# Redesigning a nanobody against a sigma factor domain

The target is a Parcubacteria protein containing an RNA polymerase sigma factor 70 region 4 type 2 domain. The binding site is mostly helical, mixing hydrophobic and polar residues.

Target: MKVSSTYSTILVEPVLGKLSLAYQEVFTLHHESDLTFAEISAQLGKSINTVKSQYRRALLALQKLLT

Starting nanobody: QVQLVESGGGPVEAGGSLRLSCAASGRTSKILAMAWFRQAPGKEREFLSVLMIPIDTASIADSVKGRFTMSRDPAKITVYLQMNGLKPEDTAVYYCAAYSFSGGGGYGGLALIADWGQGTQVTVSS

All structures and binding changes here are computed predictions rather than observations. Numbering runs sequentially along each chain, not by an antibody scheme. Every replacement is in the binder, whose recognition loops are CDR1, CDR2 and CDR3.

## Round 1: Ile113Tyr

Problem: How does Ile113Tyr affect the predicted favourability of binding?

Solution: It goes up, making this the running best. In CDR3, isoleucine rests against target Thr9, whereas tyrosine meets target Leu66 and hydrogen-bonds to its backbone. The pose shifts, bringing binder Tyr99 to target Glu13 and Leu62. Tyrosine's reach and hydroxyl plausibly favour this arrangement.

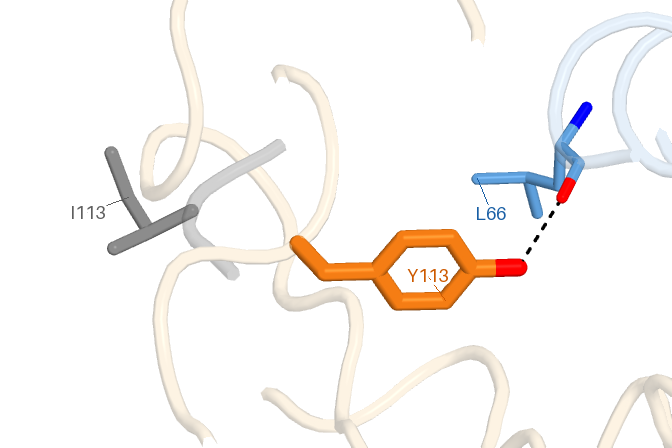
Ile113Tyr beside target Leu66, with the old side chain gray, the new orange and the target blue. Each close-up shows one of several predicted models, with close polar atoms joined by dashes; a bond that most other predictions lack is treated as absent in the text.

## Round 2: Val50Tyr

Problem: Assume Val50Tyr is introduced. Is binding predicted to drop?

Solution: Yes, sharply. In CDR2, valine nestles against target Gln63 and Leu66, with a backbone hydrogen bond to Gln63. The variant cannot be placed reliably, perhaps because the ring is too bulky.

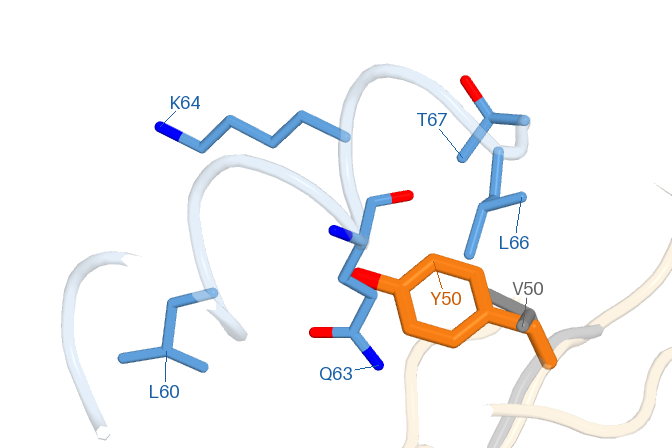
Val50Tyr overlaid on the earlier pose, near target Gln63 and Leu66.

## Round 3: Gly105Ser

Problem: Does Gly105Ser improve predicted binding?

Solution: No, it stays about the same, and glycine remains. This CDR3 glycine only grazes target Pro14, and serine finds no lasting partner for its hydroxyl.

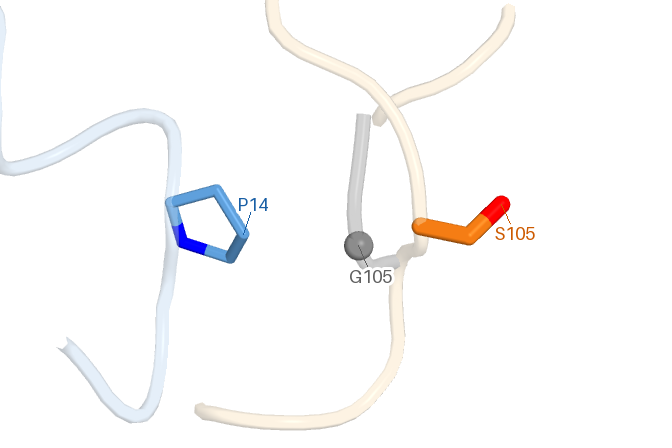
Gly105Ser near target Pro14.

## Round 4: Lys30Arg, Ser102Gly, Gly104Arg, Gly108Ser

Problem: How does this variant stack up against the running best on predicted binding?

Solution: Roughly level, so it is set aside. Binder position 102 keeps its backbone hydrogen bond to target Glu13, which needs no serine side chain. Neither arginine engages steadily, and binder Ser108 merely brushes target Lys18.

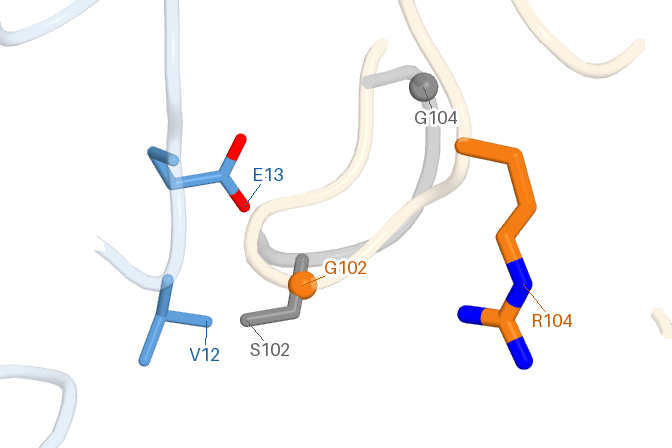
Ser102Gly and Gly104Arg near target Val12 and Glu13.

## Round 5: Leu32Phe, Pro54Gly, Phe101Arg, Gly106Asp

Problem: Do these replacements weaken or strengthen modelled binding?

Solution: They weaken it. Glycine gives up proline's packing against target Tyr55 and Leu59 for a backbone hydrogen bond to Arg56. Arginine forms a salt bridge with target Glu32 but leaves Phe27 and Glu13, and the pose shifts. Lost packing may outweigh the polar gains, though no replacement is isolated.

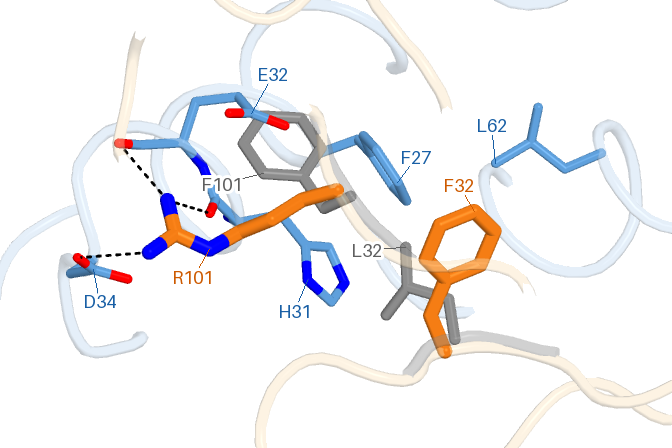
Phe101Arg and Leu32Phe near target Phe27, His31 and Glu32.

## Round 6: Val50Leu, Met52Asn, Phe101Gln, Tyr113Leu

Problem: Is this set a predicted gain, loss or wash?

Solution: A large loss, with no dependable pose. Binder Met52 normally lies against target Leu59, Leu62, Gln63 and Leu66, while binder Phe101 covers target Phe27 and His31. Polar amides probably suit these surfaces poorly, but the other replacements may share the blame.

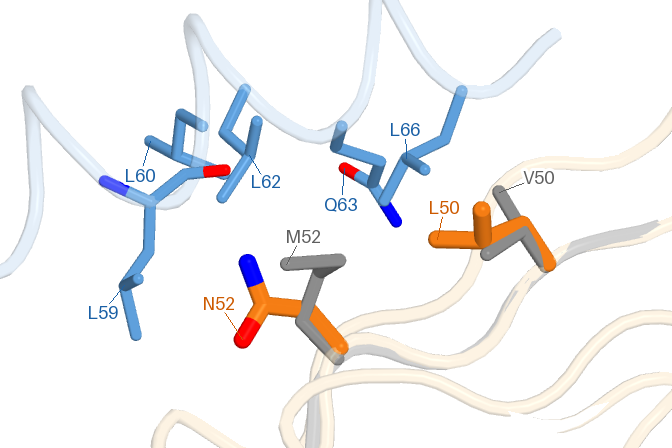
Met52Asn and Val50Leu overlaid on the earlier pose, near target Leu59, Gln63 and Leu66.

## Round 7: Val50Ile

Problem: What does Val50Ile do to the computed favourability of binding?

Solution: It goes down. Isoleucine reaches target Thr67, but binder positions 50 and 57 lose their backbone hydrogen bonds to target Gln63. Even an extra methyl group seems to crowd this spot.

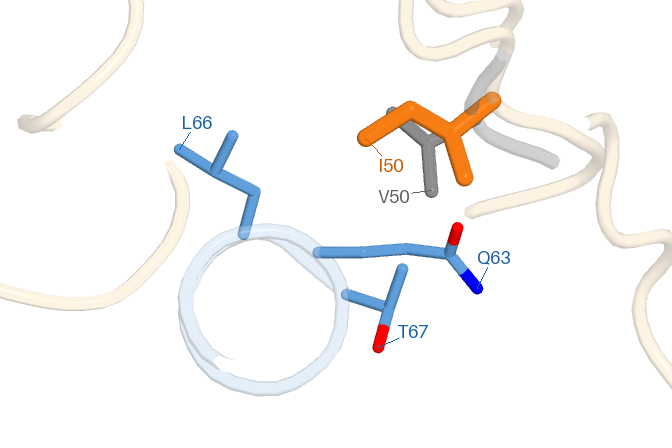
Val50Ile beside target Gln63, Leu66 and Thr67.

## Round 8: Leu32Asp, Pro54Arg, Tyr107Trp, Tyr113Asp

Problem: Suppose these replacements are made. Is binding predicted to drop?

Solution: Yes, steeply, and the pose is different. Binder Asp32 loses target Phe27, binder Trp107 loses target Pro14 and Lys18, and binder Asp113 trades target Leu66 for Thr9. Arginine does add contact with target Phe37. Placing charges at hydrophobic contacts is one likely cost among several.

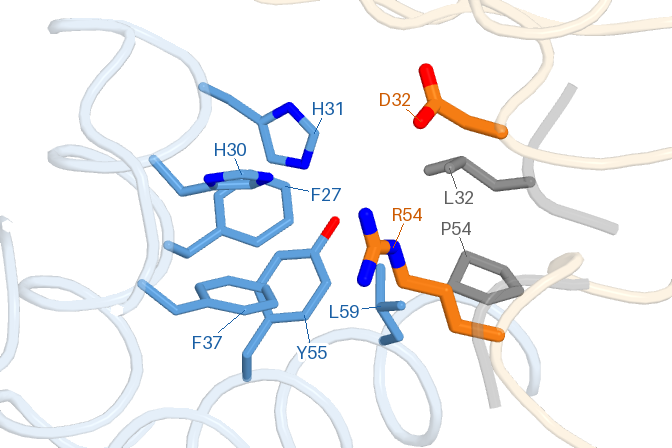
Pro54Arg and Leu32Asp near target Phe27, Phe37 and Tyr55.

## Round 9: Leu32Pro

Problem: Is Leu32Pro expected to make the nanobody bind better?

Solution: No, predicted binding is far worse. In CDR1, proline keeps target Phe27 and adds His31, yet binder Val50 and Thr57 lose their backbone hydrogen bonds to target Gln63. Proline's constrained backbone may disturb how the neighbouring loop sits.

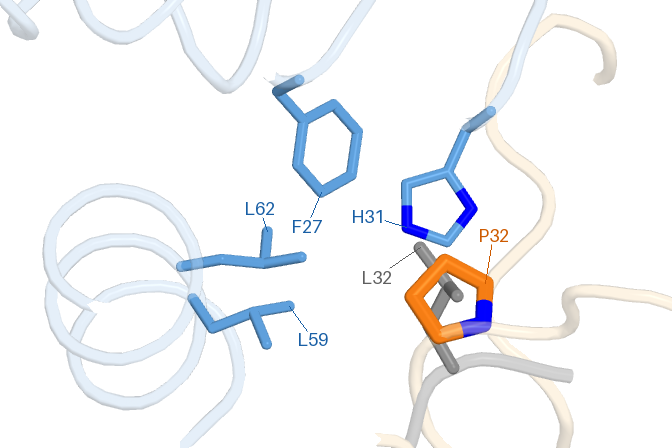
Leu32Pro beside target Phe27 and His31.

## Round 10: Val50Leu

Problem: Where does Val50Leu stand against the running best on predicted binding?

Solution: Behind it. Leucine still touches target Gln63 and Leu66 but loses valine's backbone hydrogen bond, and nearby bonds to Gln63 rearrange. As with isoleucine and tyrosine, excess size is the likely trouble.

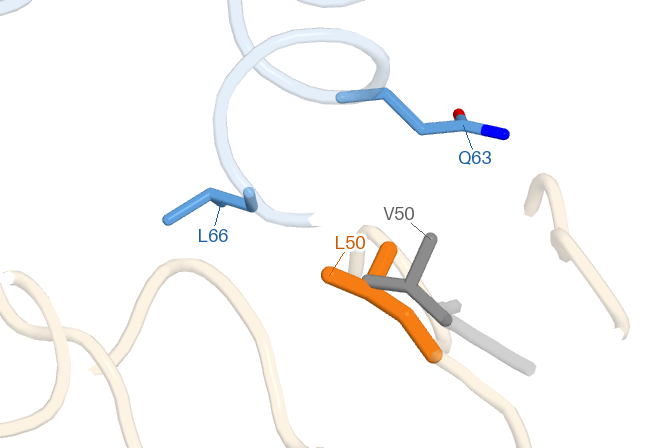
Val50Leu beside target Gln63 and Leu66.

## Round 11: Lys30Arg, Leu32Ile

Problem: Does this pair weaken or strengthen predicted binding?

Solution: It strengthens it, and both replacements join the running best. Isoleucine keeps target Phe27 and adds His31, while arginine has no stable contact. Broader packing without proline's constraint may explain the gain, but neither replacement is tested alone.

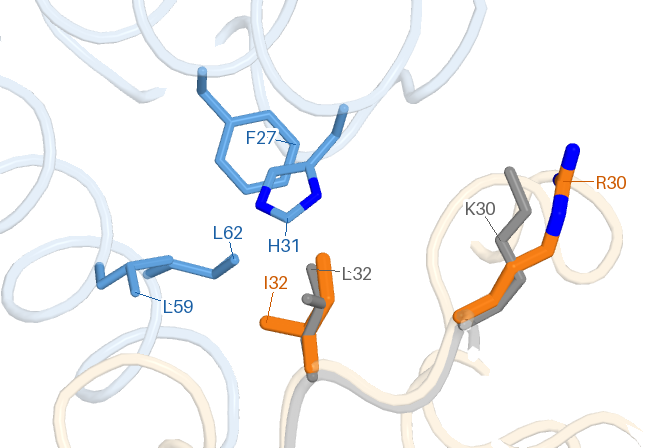
Leu32Ile and Lys30Arg with target Phe27 and His31.

## Round 12: Ile55Val, Ser102Thr

Problem: A quick check on this pair: predicted gain, loss or wash?

Solution: A large loss. In CDR2, isoleucine spans target Arg56, Leu59 and Leu60, whereas the shorter valine reaches only Leu59. In CDR3, threonine loses the backbone hydrogen bond to target Glu13. Either change could be responsible.

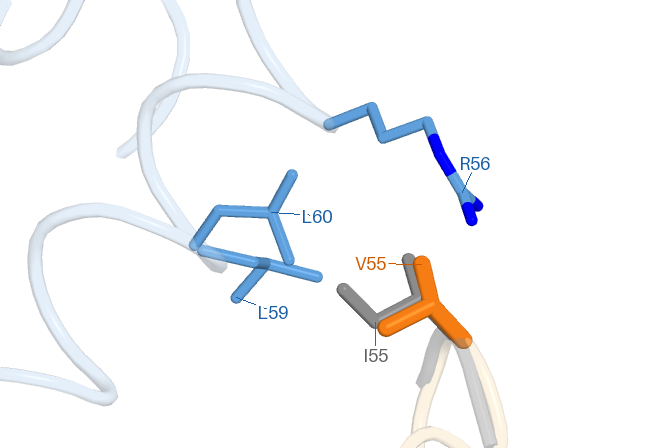
Ile55Val near target Arg56, Leu59 and Leu60.

## Round 13: Ala33Leu, Tyr113Glu

Problem: How is the modelled favourability of binding affected?

Solution: It falls greatly. Binder position 33 only skims target Leu66 either way, but glutamate leaves Leu66 for target Thr9. The pose shifts, separating binder Val50 from target Gln63. Losing tyrosine is the likelier cause, though leucine may contribute.

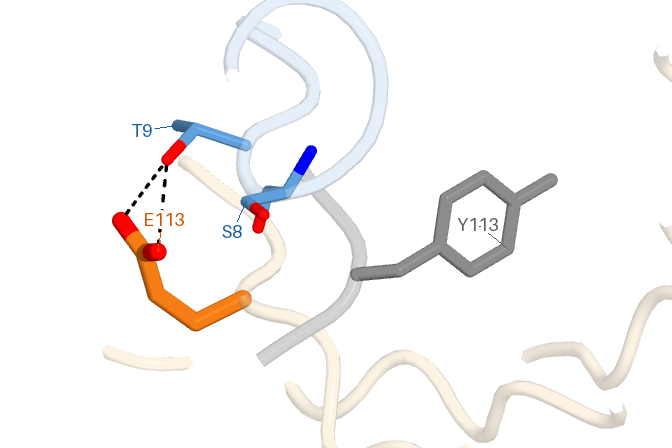
Tyr113Glu near target Ser8 and Thr9.

## Round 14: Pro54Glu, Phe101Met, Gly105Arg, Leu112Gly

Problem: With these replacements, is binding predicted to drop?

Solution: Yes, heavily. Glycine removes leucine's packing against target Val15 and Leu66, and glutamate hydrogen-bonds to target Tyr55 but loses Leu59. Methionine keeps most of phenylalanine's partners, and arginine finds none. Reduced hydrophobic coverage plausibly explains the combined result.

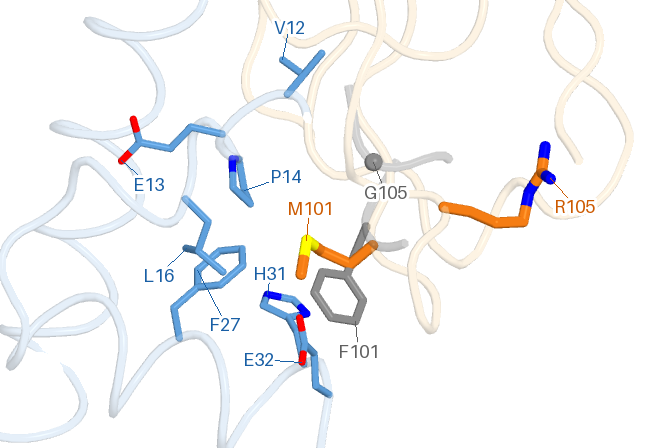
Phe101Met and Gly105Arg with target Pro14, Phe27 and His31.

## Round 15: Thr57Ala, Tyr99Phe, Phe101Leu, Ser102Gly

Problem: Does this set improve predicted binding?

Solution: Yes, and all are carried forward. Binder Phe99 adds packing against target Glu13 and Val15, while binder Leu101 keeps target Phe27 and His31 and gains Val12. Alanine gives up a hydrogen bond to target Arg56. Elsewhere, binder Arg30 forms a salt bridge with target Glu32, and binder Gly103 a backbone hydrogen bond with target Glu13. Trimmer side chains may let CDR3 settle closer, though the credit cannot be divided.

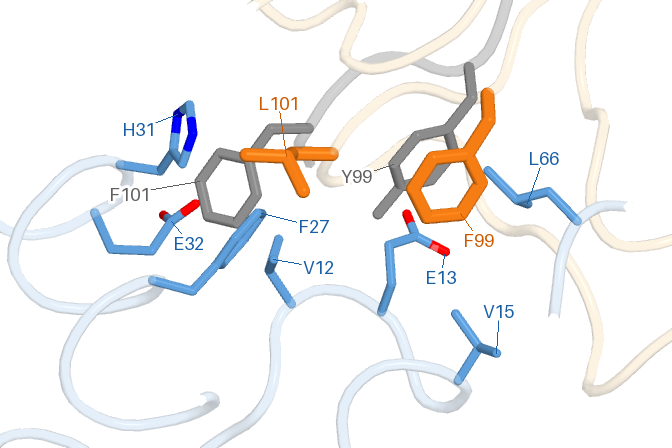
Phe101Leu and Tyr99Phe among target Val12, Val15, Phe27 and Leu66.

## Round 16: Tyr113His

Problem: How does Tyr113His compare with the running best on predicted binding?

Solution: Far behind it. Histidine leaves target Leu66 to hydrogen-bond with Thr9, as aspartate and glutamate do. The pose shifts, and binder Phe99 loses target Glu13 and Val15. The smaller ring apparently cannot supply tyrosine's reach.

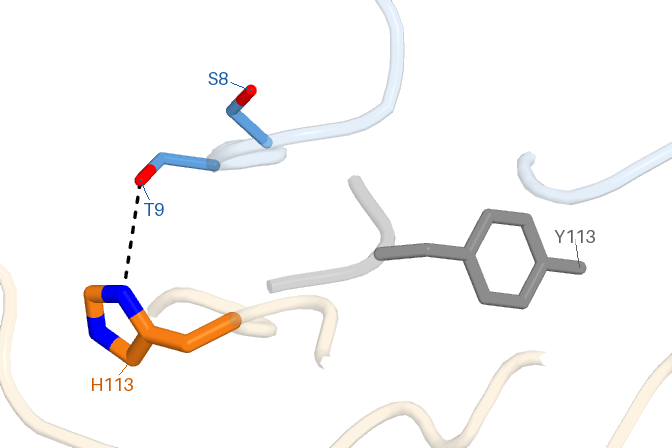
Tyr113His near target Ser8 and Thr9.

## What this target wants

The overall best comes from round 15 and is predicted to bind far better than the start, with a confidently modelled interface. It carries Lys30Arg, Leu32Ile, Thr57Ala, Tyr99Phe, Phe101Leu, Ser102Gly and Ile113Tyr.

Final nanobody: QVQLVESGGGPVEAGGSLRLSCAASGRTSRIIAMAWFRQAPGKEREFLSVLMIPIDAASIADSVKGRFTMSRDPAKITVYLQMNGLKPEDTAVYYCAAFSLGGGGGYGGLALYADWGQGTQVTVSS

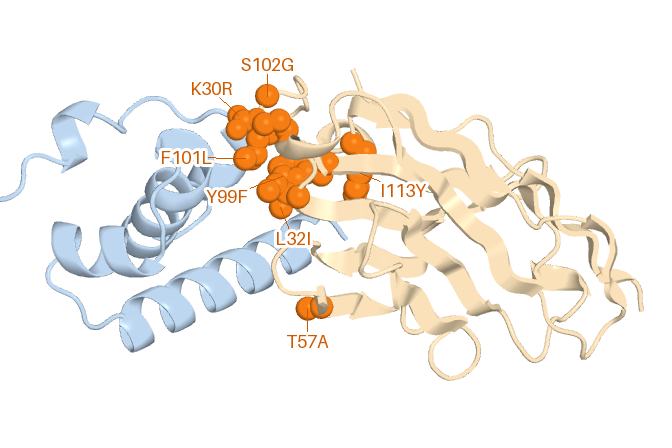
The final complex, with the target pale blue, the binder pale orange and the changed side chains as orange spheres.

The predictions favour broad hydrophobic coverage. Binder Ile32 and Leu101 cover target Phe27 and His31. Binder Met52, Pro54 and Ile55 line the target helix from Tyr55 to Leu66, and binder Phe99 and Leu112 bridge target Val15 and Leu66. Polar support comes from binder Arg30 at target Glu32 and from backbone hydrogen bonds linking binder glycines 102 to 104 with target Glu13.

The clearest preferences, backed by single replacements, are tyrosine at binder position 113, reaching the target's Leu66 backbone, and compact valine at binder position 50, beside target Gln63. The predictions disfavour a bulkier residue at binder position 50 and proline at 32. Less certainly, since these changes come in groups, they also disfavour shrinking binder Ile55 or Leu112 and exchanging hydrophobic contacts for polar or charged ones.